# Notebook: a 75-residue minibinder on the R68 face of an EIIA protein

R68 stands out at this site: a positively charged loop arginine on a surface otherwise rich in histidines (H66, H91, H93, H111, H113) and apolar side chains. The target is the ascorbate-specific PTS system EIIA component. E51 supplies a negative charge, F52 and Y55 offer aromatic surface, and a helix running from H111 to N123 forms the far side. Structures and effects alike were computed, from models and interface scores; nothing was measured by experiment.

Target sequence: MSLPPLPLDAIDVGLHVPDWRAAIGAAGAALERSGSTAPGYTERMVGVIEEFGAYVVIAPGLALAHARPGPDVLTEGLSVVTLADPVAFGHPHNDPVSVVLGLAVTTGDEHVHFVAELANVFNDSSIIPALAAAPDAETVRSLLGIAAPTGHAATEEESS

The starting binder has three helices. Helix 1 lay near Y55 and the H91–H93 loop, the loop after helix 2 met A116–N123, and helix 3 crossed the middle of the site.

Starting binder sequence: SEEEFFEKLFKRAKKRFNSEEFDEIVERFKEKVKELRKEINISSEEKFIALQSFLFIIFFEEFLEEKKKKEKEKQ

Co-folded model of the target and the binder:
């Protein structure tokens, strides 16, 4: 199973935010902007963290924000936000966070499988600081190994 | 430690259910984790325990939704 598509408008690099709520807000806004979620999903993501704490910080510097499927998930989606100034989420070992992923799924099975796929990607711990240092959205997508949305490569076989 | 973090999370979840419901949650979660271990290529046990906390919350939220549906069906 492959990861959800990652369009360029779902990626924000080098953000300055004051705290983890603003970081999750940015990841949720990117999901909304890219068409995966309706308003309300971002607040549900914040609410899960408020209830259960920093379990979302699954590796040093990396948080995976999510909420369960619901009417505010229009299609499966992924967003990526990198932070110029890392923020604390309250995790005993993995703070501070410099990369926040937003994940929206339409079923519980998608949820578990996409989390497993992301865990496999981030088993190479060098990817997190590379993402944090990425200068643009195209670099972020390339580092994650996610294909561009839909269609063929932009220019194909332009031999002279 | 990641183990201590998981234990605290686990204890918080336990407060939400009676002991029979919680035993069911734990058994179903253990089976899900066994299935995922076959798919996950993580070499560090500490990283896996952090992932396990995440997976527990996903499963916990699904169980809450199942319980809500059962309560509505009694109407």
């Amino acid at each position: 199973m492959s990861l959800p598509p990652l369009p360029l408008d779902a990626i924000d690099v080098g953000l300055h935010v004051p705290d983890w709520r603003a970081a999750i807000g940015a990841a949720g806004a990117a999901l909304e902007r890219s068409g995966s979620t309706a308003p309300g999903y971002t607040e549900r993501m914040v609410g899960v963290i408020e209830e259960f704490g920093a379990y979302v910080v699954i590796a040093p510097g990396l948080a995976l924000a999510h909420a369960r499927p619901g009417p505010d998930v229009l299609t499966e989606g992924l967003s990526v936000v990198t932070l110029a100034d890392p923020v604390a989420f309250g995790h005993p070992h993995n703070d501070p966070v410099s990369v926040v992923l937003g994940l929206a799924v339409t079923t519980g099975d998608e949820h578990v499988h996409f989390v497993a796929e992301l865990a496999n990607v981030f088993n190479d711990s060098s990817i997190i600081p590379a993402l944090a240092a990425a200068p643009d959205a195209e670099t972020v997508r390339s580092l994650l190994g996610i294909a561009a949305p839909t269609g063929h490569a932009a220019t194909e076989e332009e031999s002279s | 430690s990641e183990e201590e973090f998981f234990e605290k999370l686990f204890k918080r979840a336990k407060k939400r259910f009676n002991s029979e419901e919680f035993d069911e949650i734990v058994e179903r979660f253990k089976e899900k984790v066994k299935e995922l271990r076959k798919e996950i290529n993580i070499s560090s046990e500490e990283k896996f325990i952090a992932l396990q906390s995440f997976l527990f919350i996903i499963f916990f939220e699904e169980f809450l939704e199942e319980k809500k549906k059962k309560e509505k069906e009694k109407q």

Each mutant was compared with the baseline, meaning the best design so far.

## F52, R68 and the N123 edge

Mutant 1 carried R12M and E61D, and it came out ahead in the prediction. R12, on binder helix 1, had hydrogen-bonded through its side chain to the backbone of target E51; M12 packed against F52 instead. On helix 3, E61 had touched F52 and R68 but sat close to the like-charged E51. D61 kept both contacts and formed a salt bridge with R68. Easing the repulsion from E51 may have helped, though the two substitutions were not separated. Both entered the baseline.

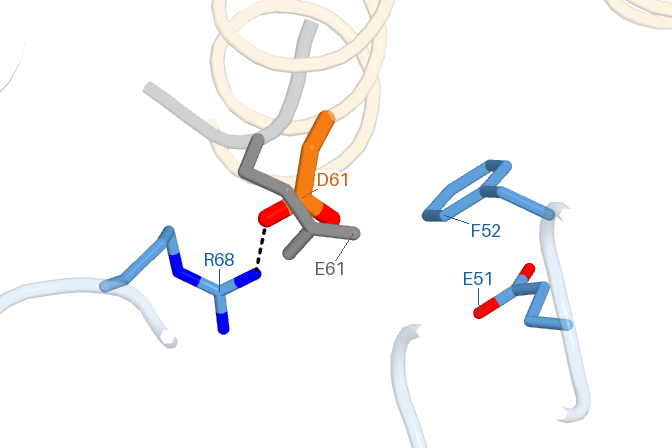
Close-up of E61D, with the old side chain in gray, the new one in orange and target residues E51, F52 and R68 in blue. Dashes in these pictures mark polar contacts in a single prediction; a bond that most other predictions lack is treated as absent in the text.

Mutant 2 combined K47I with E62D, and predicted binding was greatly reduced. K47, at the start of helix 3, had hydrogen-bonded to the backbone of N123 and to S125, while E62 had no steady target contact. The model gave no trustworthy placement for the mutant, so its new contacts cannot be read. Isoleucine cannot make lysine's side-chain hydrogen bonds, which may have contributed. The baseline stayed as it was.

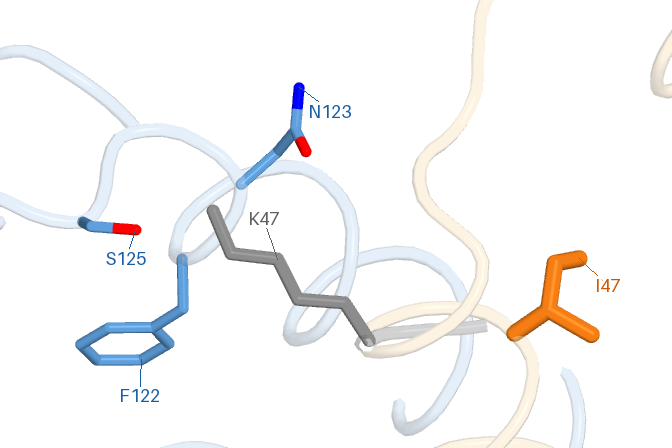
Close-up of K47I, the mutant laid onto the earlier design's pose, with target residues F122, N123 and S125.

Mutant 3 paired I42Y with F54R and was predicted to be strongly deleterious. I42, in the loop before helix 3, had packed against A119 and N123. F54, on helix 3, had filled a largely apolar pocket formed by Y55, V56, I58, L64, H66 and V115. No dependable pose emerged. A charged arginine is probably a poor fit for that pocket, but I42Y may share the blame. Neither substitution was kept.

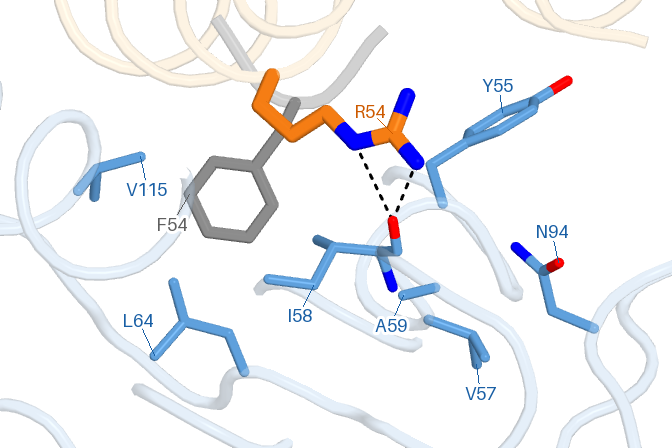
Close-up of F54R, the mutant laid onto the earlier design's pose, with target residues including Y55, I58, L64 and V115.

Mutant 4 tested L36M together with D61E, and it came out behind in the prediction. On helix 2, M36 kept L36's contact with V112 and added A116. E61 retained F52 and the salt bridge with R68, but again placed a like charge near E51. That repulsion is a plausible cost, consistent with mutant 1. Contacts from K47 to S125 and from L64 to F52 also disappeared. D61 and L36 remained in the baseline.

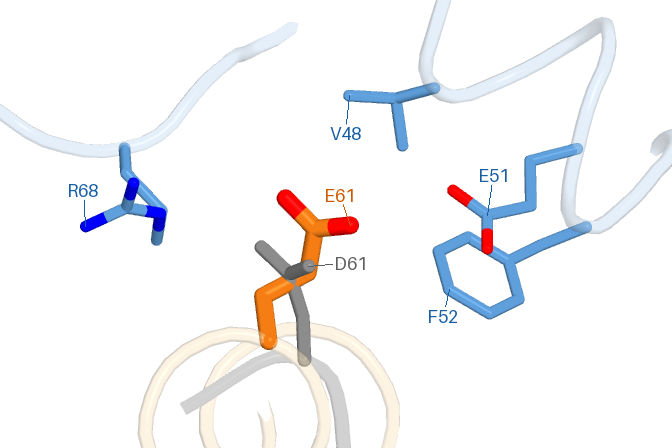
Close-up of D61E, with target residues V48, E51, F52 and R68.

## The Y55 face and the A116–N120 helix

Mutant 5 brought in E2N and I57L, and the pair was predicted to improve binding. Near the binder's start, E2 had packed against H93 and hydrogen-bonded to N94; N2 kept only the H93 contact. On helix 3, I57 had touched F52 and Y55, whereas L57 reached V48 and F52. Backbone hydrogen bonds from F5 and L9 to Y55 appeared, while F54 lost its contact with Y55. With gains and losses mixed, the contacts do not single out a cause. Both substitutions were carried forward.

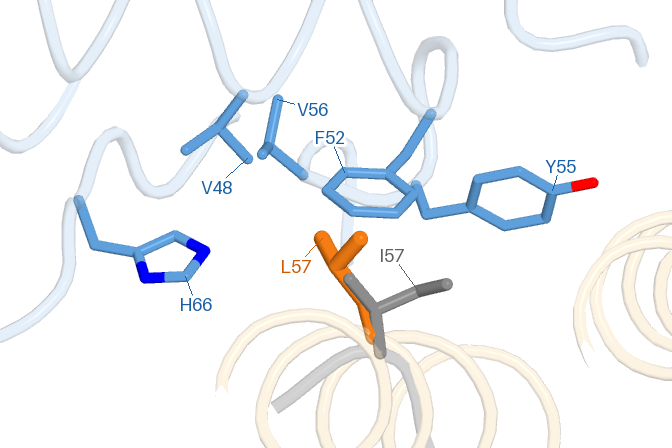
Close-up of I57L, with target residues V48, F52, Y55, V56 and H66.

Mutant 6 joined E39I to L64F, and the combination was expected to reduce affinity. At the end of helix 2, I39 preserved the backbone hydrogen bond to N120 and gained packing against A116. On helix 3, L64 had packed against F52, but F64 found no steady partner on the target. L9 also lost F52. Less apolar contact with F52 may explain the result, though E39I cannot be cleared. The baseline was unchanged.

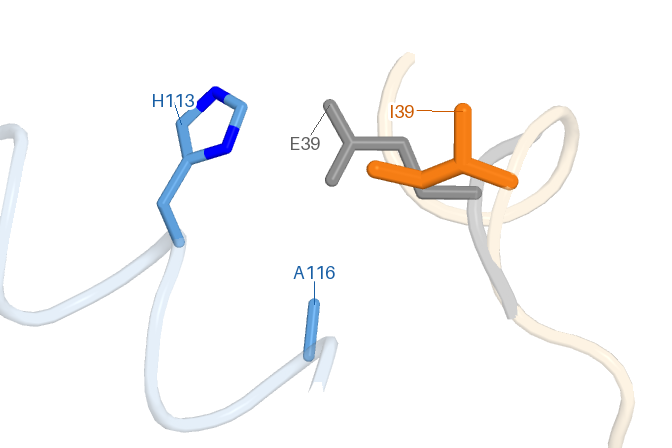
Close-up of E39I, with target residues H113 and A116.

Mutant 7 held L9S and L64V, and predicted binding fell sharply. L9, on helix 1, had packed against F52 and Y55, with its backbone hydrogen-bonded to Y55; L64 had packed against F52. The complex could no longer be placed with confidence. Serine is small and polar, so it probably covers those aromatic rings poorly, but the share due to L64V is unknown. L9 and L64 were retained.

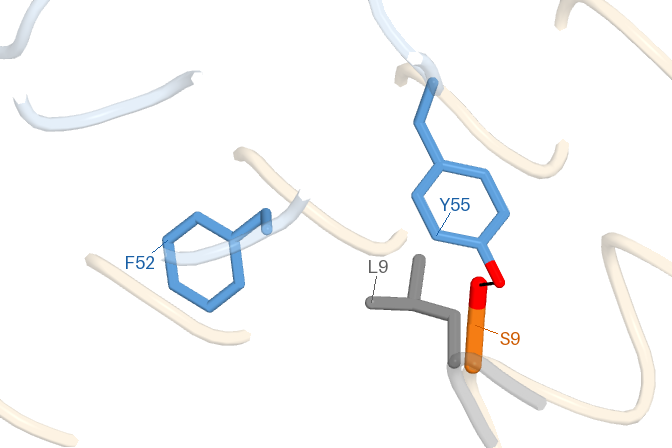
Close-up of L9S, the mutant laid onto the earlier design's pose, with target residues F52 and Y55.

Mutant 8 introduced F6Y and L51K, and it was predicted to impair binding severely. F6, on helix 1, had made only marginal contact with Y55; Y6 made an equally slight one with H91. On helix 3, L51 had packed against A119, while K51 only grazed N123. The whole pose shifted, losing the backbone hydrogen bonds from F5 and L9 to Y55 and from E39 to N120. A charged lysine likely suits the apolar A119 surface poorly. Neither change was adopted.

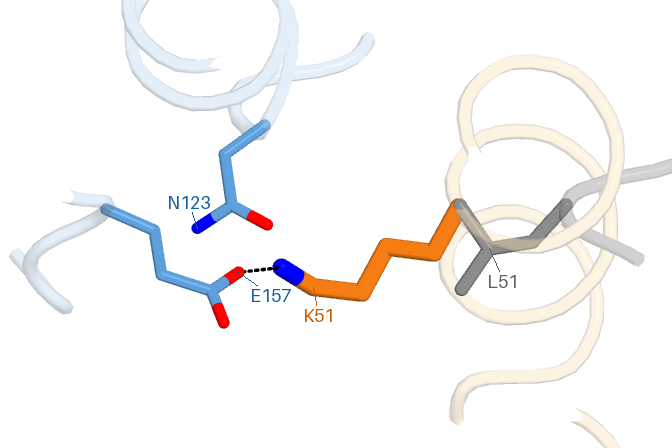
Close-up of L51K, the old binder laid onto the new pose, with target residues N123 and E157.

Mutant 9 tried E39I again, now with I40E, and came out far behind in the prediction. I40, in the loop after helix 2, had packed against A116 and N120, while E39 had supplied its backbone hydrogen bond to N120. No reliable pose was recovered. Putting a charge where an apolar side chain met A116 may have been costly, although E39I was present too. The baseline stood.

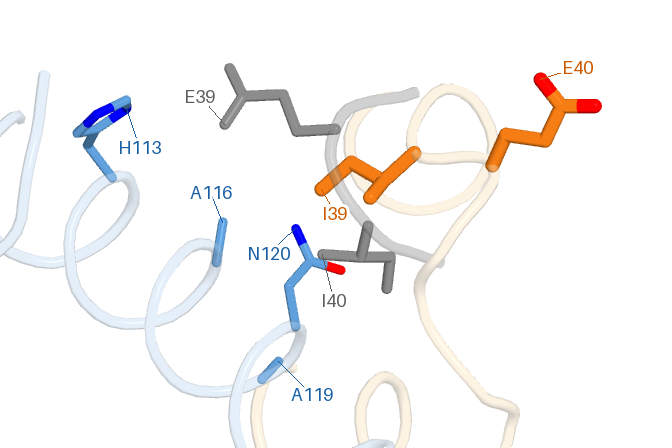
Close-up of E39I and I40E, the mutant laid onto the earlier design's pose, with target residues H113, A116, A119 and N120.

## The histidine loop, E51 and R68

Mutant 10 combined F5D and L51A, and predicted binding was improved. F5, on helix 1, had packed against A54, Y55, H91 and P92, with a backbone hydrogen bond to Y55. D5 instead touched Y55 and H93 and hydrogen-bonded to H91 and H93. An acidic side chain plausibly suits this histidine pair. A51 gave up most of L51's contact with A119, leaving only light touches on V115 and A119. Elsewhere, E39 gained packing and a hydrogen bond with H113. Both substitutions joined the baseline, their separate effects unresolved.

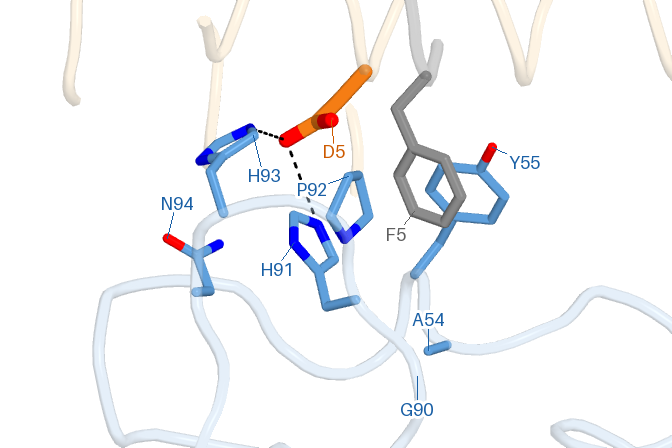
Close-up of F5D, with target residues including Y55, H91, P92 and H93.

Mutant 11 replaced two acids, through D61V and E65T, and was predicted to be deleterious. Both residues had packed against R68 and formed salt bridges with it. V61 turned to V48 and F52, while T65 kept only packing against R68. K32 gained a salt bridge with D109, but E62 lost its hydrogen bond to H111. Removing both negative charges facing R68 is the likely reason, without showing which mattered more. D61 and E65 stayed.

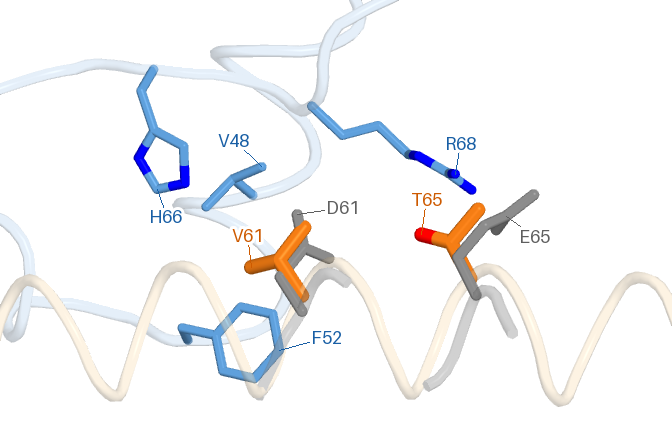
Close-up of D61V and E65T, with target residues V48, F52, H66 and R68.

Mutant 12 contained R16L and I58V, and a large loss of affinity was expected. R16, on helix 1, had made a salt bridge with E51; L16 could offer only a slight contact there. V58 on helix 3 still packed against H66 and H111, as I58 had. Loss of the positive charge opposite E51 probably weighed heavily, though the smaller side chain at 58 may also have mattered. Neither was carried forward.

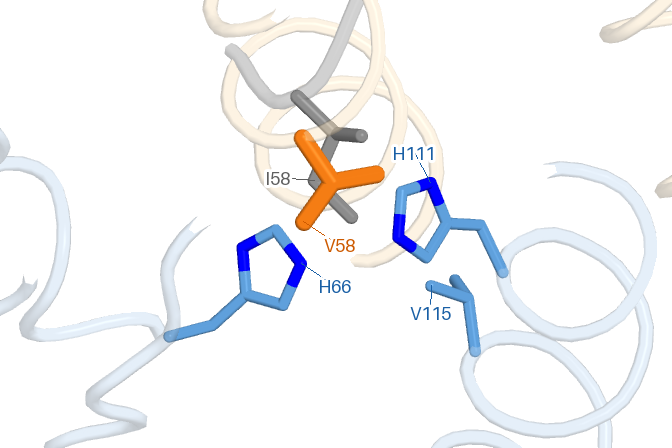
Close-up of I58V, with target residues H66, H111 and V115.

Mutant 13 bore E39R and F60H, and predicted binding was again greatly reduced. R39 kept the contacts of E39 with H113 and N120 and added A116. H60, on helix 3, still packed against F52, as F60 had. L36 even gained V115. These contacts do not account for so large a drop, and the pair leaves its source open. E39 and F60 remained in place.

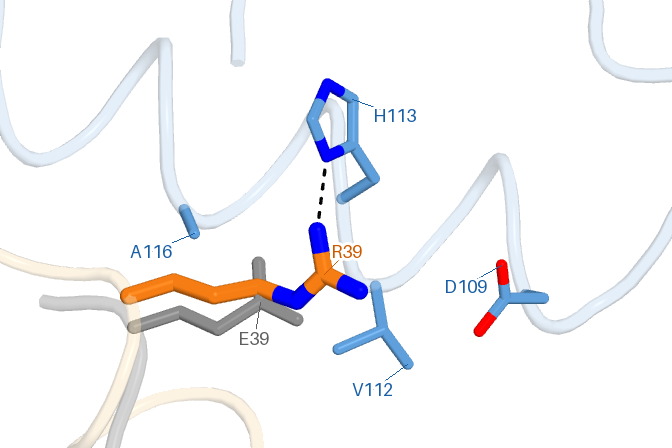
Close-up of E39R, with target residues D109, V112, H113 and A116.

Mutant 14 placed D5P alongside L9Q and was predicted to be highly deleterious. D5's hydrogen bonds to H91 and H93 vanished, and P5 had no steady target contact. Q9 still packed against Y55 and added side-chain hydrogen bonds to H91 and to the backbone of Y55. The pose moved, however, and M12 lost F52. Proline's apolar side chain could not replace the aspartate's hydrogen bonds, a probable part of the loss. The baseline kept D5 and L9.

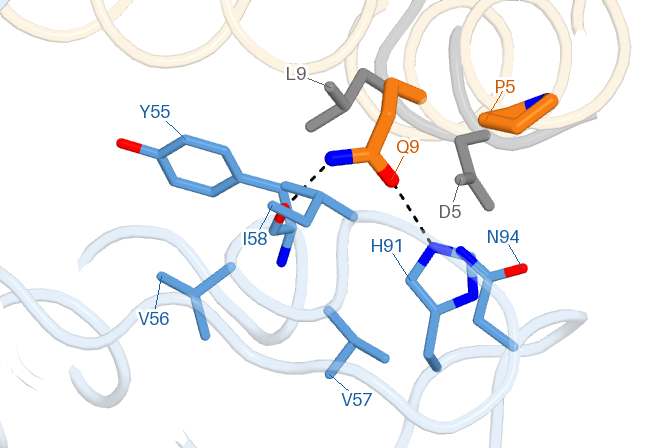
Close-up of D5P and L9Q, the old binder laid onto the new pose, with target residues including Y55, H91 and N94.

## The A119 loop, the I58 pocket and the H111 corner

Mutant 15 gathered four substitutions, I42V, S53T, I58M and F63V, and it came out ahead in the prediction. V42 packed against A119 as well as N123. On helix 3, T53 gained a faint contact with Y55, and M58 kept H66 and H111 while adding V115. Position 63 had no steady target contact before or after. S43 and K47 also gained hydrogen bonds to N123. The extra apolar contact may have helped, but no single change can be credited. All four were kept.

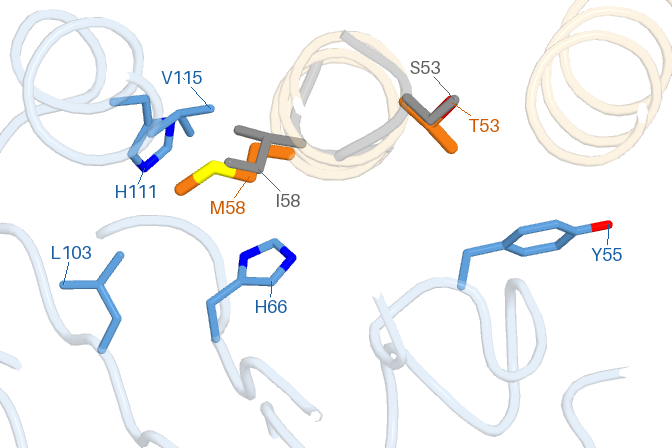
Close-up of I58M and S53T, with target residues Y55, H66, L103, H111 and V115.

Mutant 16 paired E46G with E62D, and predicted binding was essentially unchanged. Position 46, early in helix 3, had no steady target contact with either residue. E62 had hydrogen-bonded to H111; D62 made only light contact with R68 and H111. D61 also lost its hydrogen bond to the backbone of R68. These small losses apparently carried little weight. The baseline was left alone.

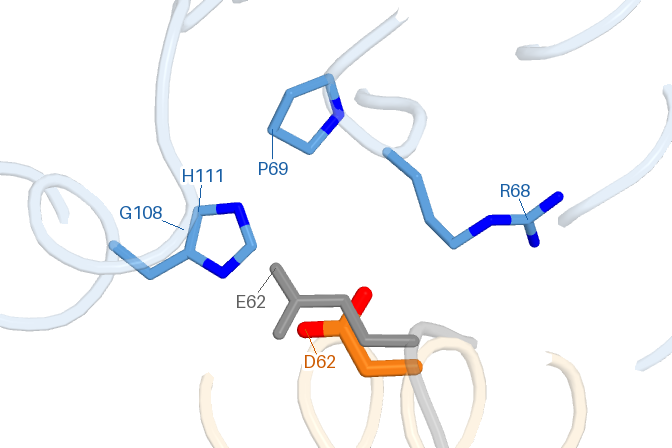
Close-up of E62D, with target residues R68, P69, G108 and H111.

Mutant 17 carried Q52L and F54L, and the pair was predicted to be beneficial. Position 52, on helix 3, had no steady target contact before or after. F54 had packed against V56, I58, L64, H66 and V115; the smaller L54 kept I58, L64 and V115. K47 also lost a hydrogen bond to N123. Fewer contacts do not explain a gain, so the reason stays open. Both leucines entered the baseline.

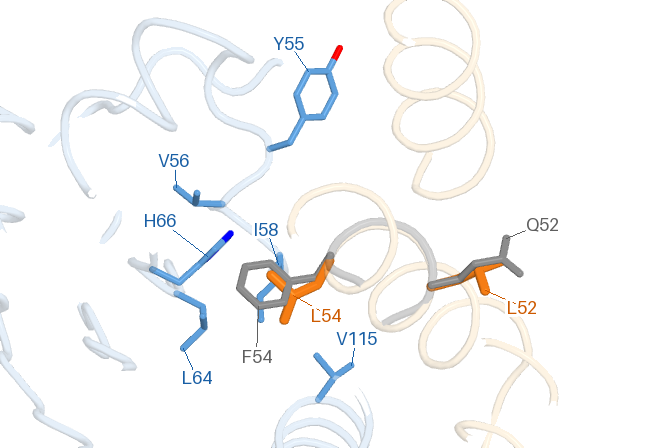
Close-up of F54L and Q52L, with target residues including I58, L64, H66 and V115.

Mutant 18 combined D61Q with E62D and was predicted to be neutral. Q61 still packed against F52 and R68 and added V48, but lost D61's salt bridge with R68. D62 gave up the hydrogen bond to H111 and formed a salt bridge with R68 itself. Keeping a negative charge beside R68, now from the neighboring position, may explain the balance. The baseline again stayed as it was.

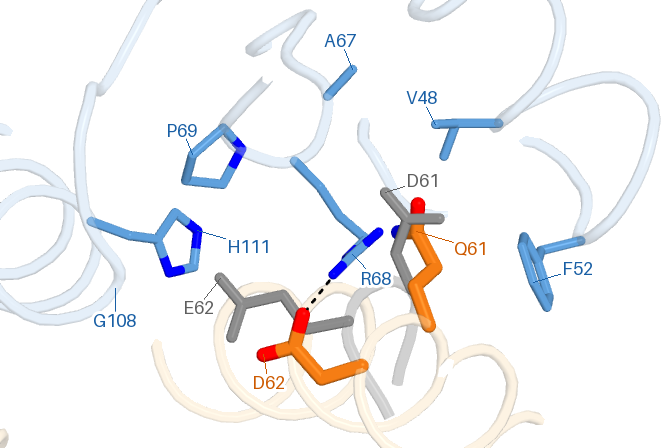
Close-up of D61Q and E62D, with target residues including F52, R68 and H111.

The overall best was therefore mutant 17, with all the substitutions carried into it. Its predicted binding was far better than that of the starting design.

Final binder sequence: SNEEDFEKLFKMAKKRFNSEEFDEIVERFKEKVKELRKEINVSSEEKFIAALTLLFLMFFDEVLEEKKKKEKEKQ

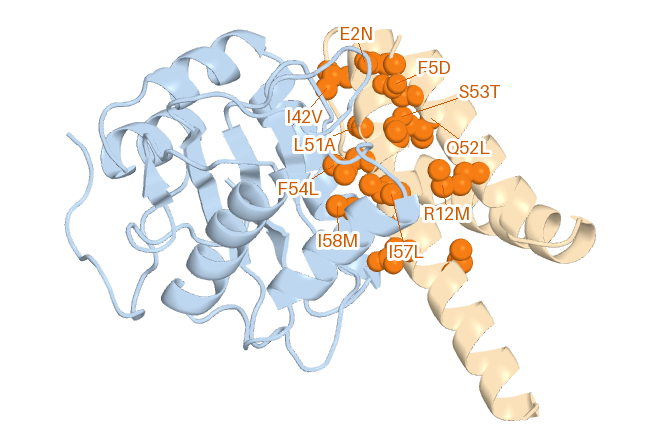
The whole final complex, with the target in pale blue, the binder in pale orange and the side chains that differ from the start as orange spheres.

## What this target wants from a binder

The predictions favored matching charges at two points. R68 called for acids: D61 and E65 in the final design, with D62 apparently able to stand in for D61. E51 called for a positive side chain, R16, and no acid crowding it, as E61 did.

By the H91–H93 loop, D5 was favored over phenylalanine or proline, though each comparison included another substitution. L9 belonged against Y55; serine and glutamine both appeared in strongly losing pairs.

The central surface favored apolar side chains: M12, L57, F60 and L64 toward F52, L54 toward I58, L64 and V115, and M58 toward H66, H111 and V115. Arginine at 54 looked risky, though it was tested only alongside I42Y.

Along the A116–N123 side, the predictions favored apolar residues at 40 and 42, and a small alanine at 51 rather than lysine. E39 was best left alone, since every mutant that changed it lost ground, always with a partner substitution. K47 also looked worth keeping near N123: K47I failed alongside E62D, a change that proved neutral in two later pairs.